Scientist: The target is a bacterial ribonuclease P protein component: MKKLAKLSRSEDFATVRRRGTSWADRDIVLIASPRVDGNIELSSRCGFVVSRRVGNAVLRNRCKRRMRESAKSFNISNGHDIVFIARENLSRATFGRIQDSMSTLLLSAGLVVEKDIHEEN

The starting binder is a nanobody: QVQLQESGGGLVQPGGSLRLSCAASGFTFDDYVSSWVRQAPGEGREWVSSIYRSGGDTYYADSVKGRFTIARDNVKNTLYLLMDSLKSDDTAVYYCARVRVGPGGKISWGQGTQVTVSS

Structure prediction before any mutation:
Amino acid sequence: MKKLAKLSRSEDFATVRRRGTSWADRDIVLIASPRVDGNIELSSRCGFVVSRRVGNAVLRNRCKRRMRESAKSFNISNGHDIVFIARENLSRATFGRIQDSMSTLLLSAGLVVEKDIHEEN
Amino acid sequence: QVQLQESGGGLVQPGGSLRLSCAASGFTFDDYVSSWVRQAPGEGREWVSSIYRSGGDTYYADSVKGRFTIARDNVKNTLYLLMDSLKSDDTAVYYCARVRVGPGGKISWGQGTQVTVSS
Repeated sequence: MKKLAKLSRSEDFATVRRRGTSWADRDIVLIASPRVDGNIELSSRCGFVVSRRVGNAVLRNRCKRRMRESAKSFNISNGHDIVFIARENLSRATFGRIQDSMSTLLLSAGLVVEKDIHEEN
Repeated sequence: QVQLQESGGGLVQPGGSLRLSCAASGFTFDDYVSSWVRQAPGEGREWVSSIYRSGGDTYYADSVKGRFTIARDNVKNTLYLLMDSLKSDDTAVYYCARVRVGPGGKISWGQGTQVTVSS
């Protein structure tokens, strides 16, 4: 499992949210753009945002942590900056539901790496 | 061994309809997010629709929303894509995909079925 690269600068978050393309289901919004630093050969970086409508700081931090844990299980294509935004419903979602949401949104954005040849063996 | 086999493609006129089927072995569709993805000549793969494991929630690309319907028959272990009001832009090879969550994040693909929308 690849270590998850982190999008941490507020300027970079703002750039992705302004210039990126978005995909959404009822639980999560995914926004993605090419890496804002131009390093398309490097791993994609992920950032996590939780709406204040989710609840108090404890609930928001839990949502952020659960999204981060889910993201670690995907093999994400290189060269992008990706922001995941938790919508209000996420606070009540199972971990499996978070995984379904993230996998679908990553697939819809073309960000999941192609089939692993080991699966065929 | 996971296997996916699409069928139901063909040549149709604009405004026509098709139903695609995907038969699976080696897994059950209700254990995975299942998706349709398409690839037009000379282009990358484009996600079309997904149906979630539990609850059966469905999602569609904006380009097909209102025209296409994804469905799952868990008894027959078959995934469907019902396509109405077909346009020339829908011409593509359509692939059934299963998404496995876990280390290495894997997508299993079928061999594809050709849909051609042309007068």

Numbering runs sequentially along each chain, without an antibody scheme. How does the nanobody sit?

Colleague: Every structure and binding outcome here is computed, not measured. CDR2 lies against a target helix. Its R53 forms a salt bridge with target D100, its D57 another with target R97, and its Y52 covers the helix while hydrogen-bonding to target D25. Binder V33 and W47 also rest on the helix, and CDR3 reaches target F74, Q99 and V112.

Scientist: Each round makes a swap in the incumbent, the best design so far. Is R53N predicted to help or hurt?

Colleague: It hurts badly. Arginine pairs with target D100 and hydrogen-bonds to the backbone of G96. With the shorter, neutral asparagine, no reliable pose emerges, suggesting that reach or charge matters.

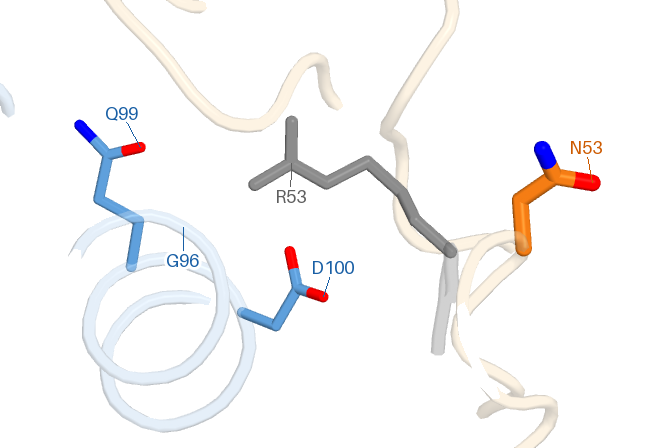
R53N is overlaid on the earlier pose, with the old side chain gray, the new one orange, and target G96, Q99 and D100 blue. In every panel, a dashed line is a polar contact in that particular model; the text goes by what most predictions agree on, which may be fewer bonds.

Scientist: What affinity change is expected for V33I, in CDR1?

Colleague: A large decrease. Valine rests against target D100, and the isoleucine variant cannot be placed with confidence. There may be no room for another carbon.

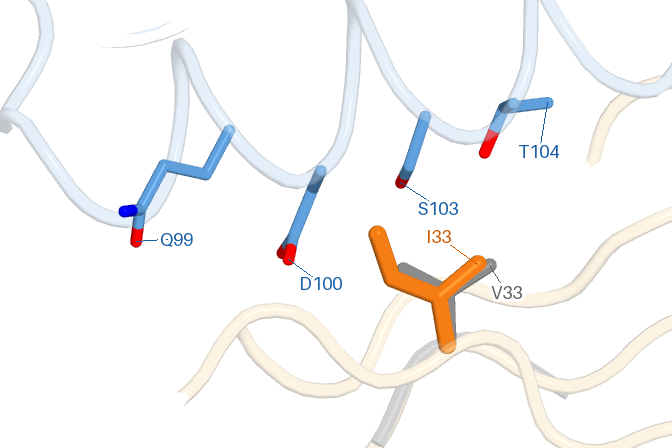
V33I is overlaid on the earlier pose beside target D100, S103 and T104.

Scientist: Is D57I modelled as a stronger or weaker binder?

Colleague: Much weaker, with an uncertain pose. Isoleucine cannot replace the salt bridge to target R97, and a greasy group probably suits that charged patch poorly.

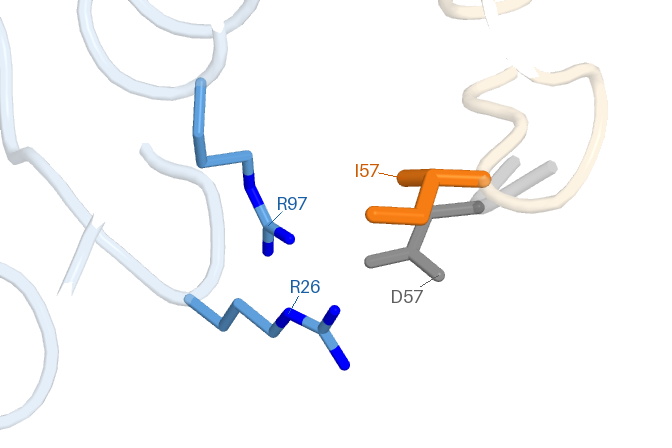
D57I is shown with target R26 and R97.

Scientist: Does S50T, in CDR2, improve predicted recognition?

Colleague: No, it worsens. Serine only grazes target T104. Threonine packs against it, but binder V101 loses target F74, so the added methyl may nudge the interface out of place.

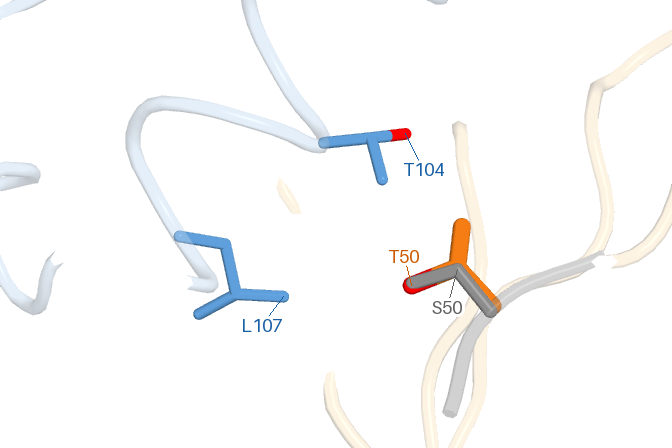
S50T is shown with target T104 and L107.

Scientist: Should we expect V99R, in CDR3, to help or hurt?

Colleague: It hurts greatly. Valine sits just within reach of target S103 and L107, and arginine leaves no convincing pose. A long, charged chain probably fits poorly on this partly hydrophobic surface.

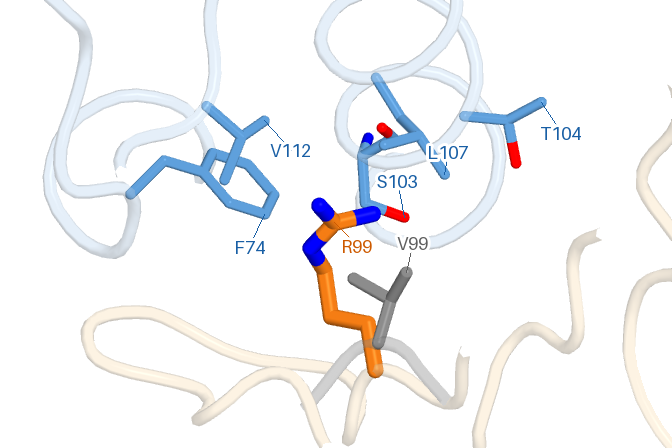
V99R is overlaid on the earlier pose near target F74, S103 and L107.

Scientist: What does K106S, also in CDR3, do to computed affinity?

Colleague: It increases, making this the incumbent. Lysine only brushes target D116 and E119, whereas serine hydrogen-bonds to E120. The pose shifts: binder V2 and L4 meet target I117, and binder S50 hydrogen-bonds to target T104, though binder V33 leaves target D100. Removing the lysine may let the target's tail settle closer.

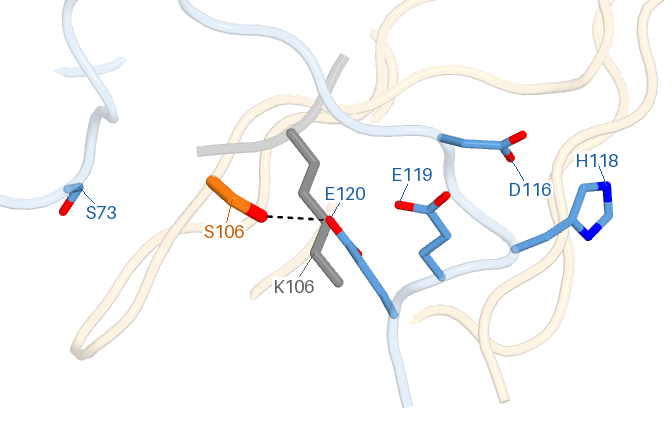
K106S is shown with target D116, E119 and E120.

Scientist: With K106S carried forward, is I107V predicted to be stronger or weaker?

Colleague: Neither, so the incumbent stays. In CDR3, isoleucine touches target F74, L107 and V112. Valine keeps only V112 of these but adds a backbone hydrogen bond with target K115, perhaps an even trade.

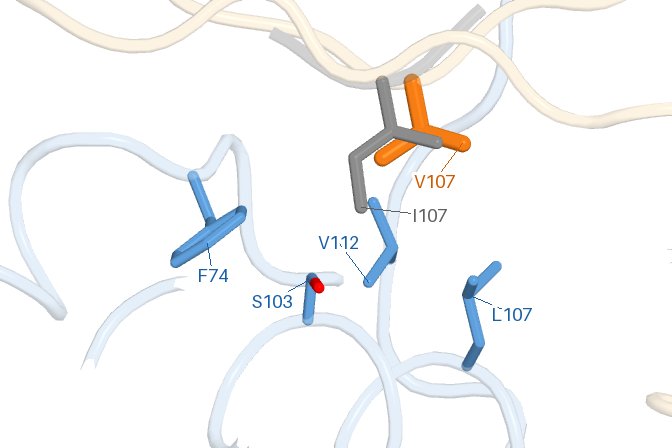
I107V is shown with target F74, L107 and V112.

Scientist: Does V99S improve modelled recognition?

Colleague: No, it worsens sharply. Valine now packs against target S103, which serine hardly reaches. Despite gains elsewhere, binder S50 and S54 lose hydrogen bonds to target T104 and R97. This position seems to need some bulk.

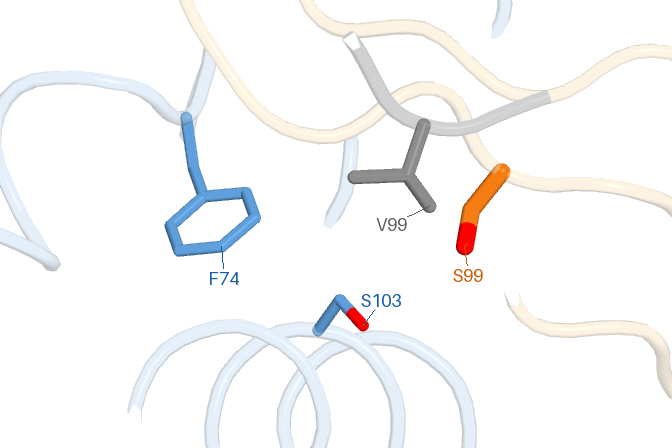
V99S is shown with target F74 and S103.

Scientist: Does V99H help or hurt predicted binding?

Colleague: Neither, and valine stays. Histidine hydrogen-bonds to target S103 and also lies against T104 and L107. However, binder W47 and S50 lose their hold on target T104, which may cancel the gain.

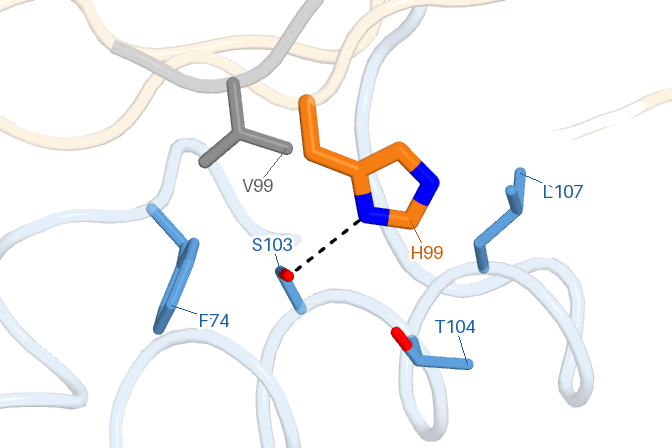
V99H is shown with target S103, T104 and L107.

Scientist: What is the expected affinity change for S50E?

Colleague: A steep decrease, with no dependable pose. Serine sits against target T104 and hydrogen-bonds to it. Since threonine also fares worse, space looks tight, and glutamate would additionally bring negative charge near target D100.

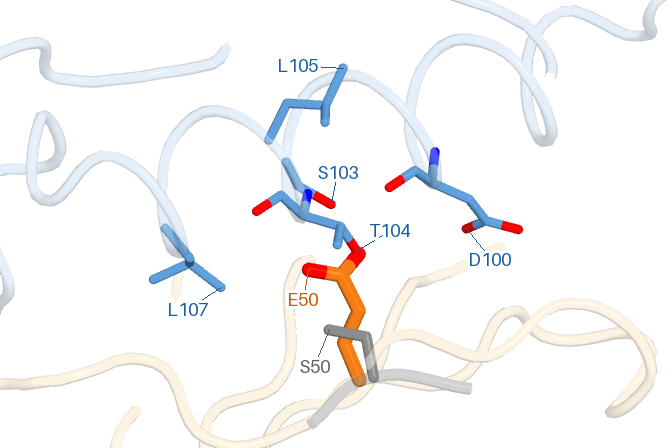
S50E is overlaid on the earlier pose near target D100, T104 and L107.

Scientist: Is S108L, in the binder's CDR3, computed to be stronger or weaker?

Colleague: Weaker. Serine touches target K115 and I117 and hydrogen-bonds to E120. Leucine makes no lasting contact, and binder V2 and L4 lose target I117. The small polar residue may help position the tail.

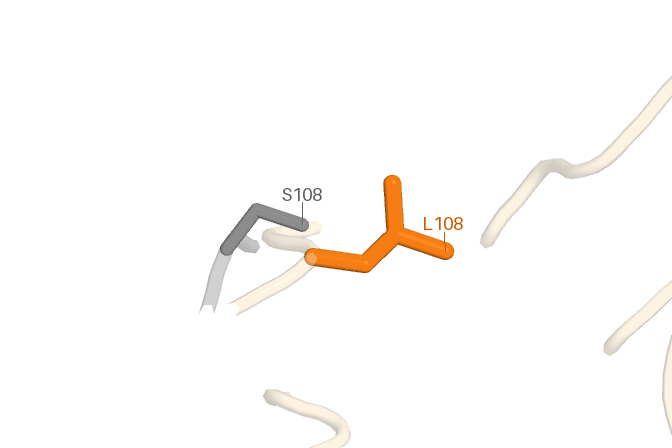
S108L is shown with the old binder laid onto the new pose and no target residue near enough to draw.

Scientist: Does Y52G improve predicted recognition?

Colleague: Yes, and it joins K106S in the incumbent. Tyrosine hydrogen-bonds to target D25 and covers R97, D100, S101 and T104, while glycine scarcely meets D100. Yet binder V33 now packs against target D100 and S103, and binder Y59 against target S101. Removing the ring may let these neighbours approach the helix, even though binder S50 and S54 lose hydrogen bonds.

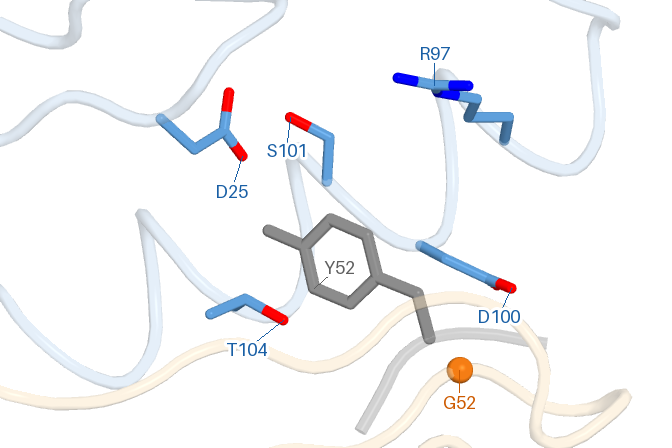
Y52G is shown with target D25, R97, D100, S101 and T104.

Scientist: Is R98T, in CDR3, expected to help or hurt?

Colleague: It hurts severely. Arginine only skims target I117, and threonine has no stable contact, which alone explains little. But binder V2, L4 and S108 all lose that same isoleucine, so arginine may support them indirectly.

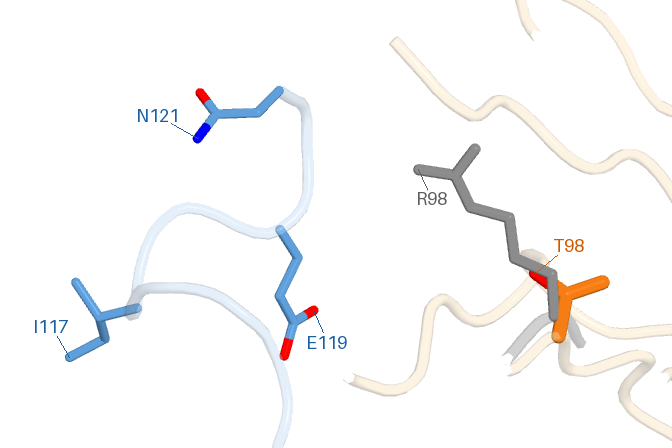
R98T is shown with target I117, E119 and N121.

Scientist: How does modelled affinity change with V99W?

Colleague: It drops a long way. Valine touches target F74 here, and tryptophan adds S103 and V112. Meanwhile, binder V33 and R53 lose packing against target S103 and D100, respectively. The large ring may wedge the surfaces apart.

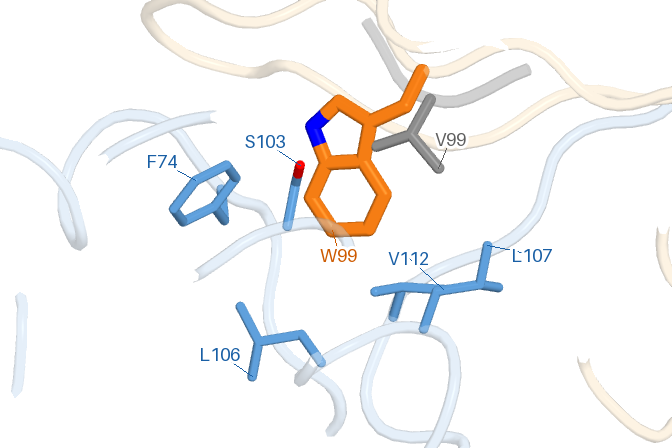
V99W is shown with target F74, S103 and V112.

Scientist: On this incumbent, is I107V a stronger or weaker predicted binder?

Colleague: Stronger, and the swap is kept. Both residues lie against target L107, V112 and E114 and form backbone hydrogen bonds with V113 and K115. What changes is that binder V99 and W109 now reach target L107. The same swap is neutral before Y52G, so the smaller side chain seems to pay off only in the rearranged interface.

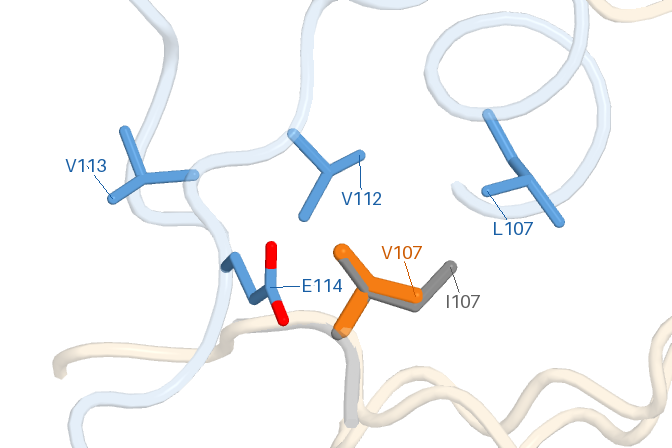
I107V is shown with target L107, V112, V113 and E114.

Scientist: Does R53G improve computed recognition?

Colleague: No, it worsens drastically. By this round, arginine hydrogen-bonds to target G96, Q99 and D100 as well as forming its salt bridge. Glycine removes the side chain, and no trustworthy pose remains. As with asparagine, this suggests a lost anchor.

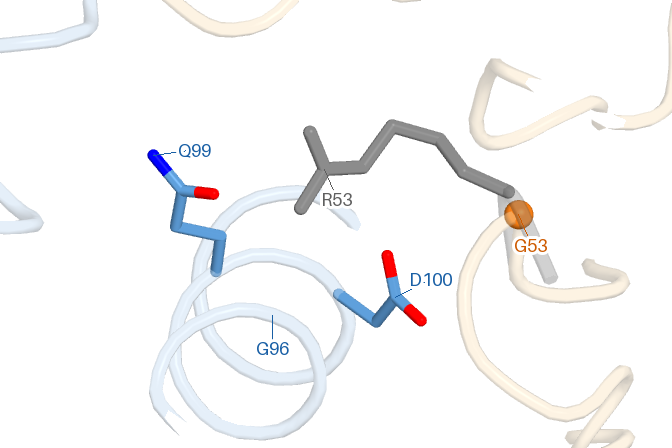
R53G is overlaid on the earlier pose beside target G96, Q99 and D100.

Scientist: Is S106Q predicted to help or hurt?

Colleague: Neither, so serine stays. It touches target K115, while glutamine also reaches N75, V113 and E114, and binder W109 gains a hydrogen bond to target E114. The contacts don't explain the lack of benefit.

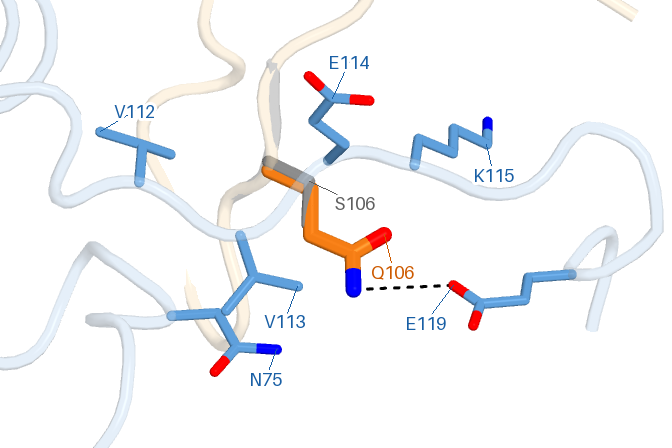
S106Q is shown with target N75, V113, E114 and K115.

Scientist: Which design is best overall?

Colleague: The one carrying Y52G, K106S and I107V, predicted to bind far better than the start, with a confidently modelled interface: QVQLQESGGGLVQPGGSLRLSCAASGFTFDDYVSSWVRQAPGEGREWVSSIGRSGGDTYYADSVKGRFTIARDNVKNTLYLLMDSLKSDDTAVYYCARVRVGPGGSVSWGQGTQVTVSS

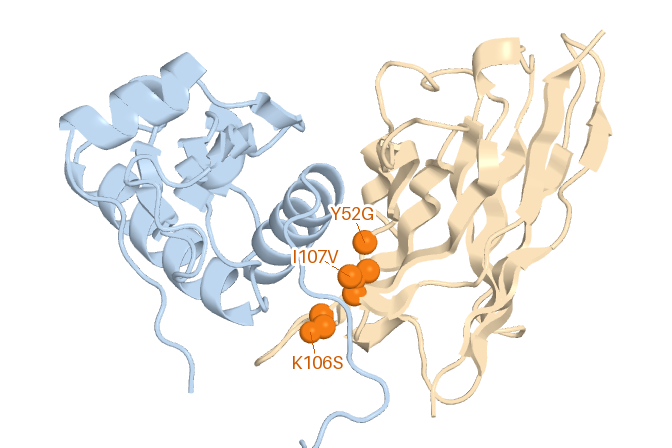
The final complex shows the target pale blue, the binder pale orange, and side chains that differ from the start as orange spheres.

Scientist: What does this target want from a binder?

Colleague: The predictions favor arginine at binder position 53, anchored on target D100, with binder V33, W47, S50 and Y59 packed along the helix. They favor aspartate over isoleucine at binder 57, beside target R26 and R97. In CDR3, valines at 99, 101 and 107 cover the hydrophobic patch of target F74, L107 and V112, while the backbone pairs with target S73, N75, V113 and K115.

Compact binder residues tend to be preferred: valine at 33, serine at 50 and 108, and glycine at 52. Position 106 takes serine or glutamine in preference to lysine, and 99 takes valine or histidine but not serine, arginine or tryptophan. The predictions argue against enlarging binder 33, 50 or 108, and against replacing R53 or even R98, which makes little direct contact.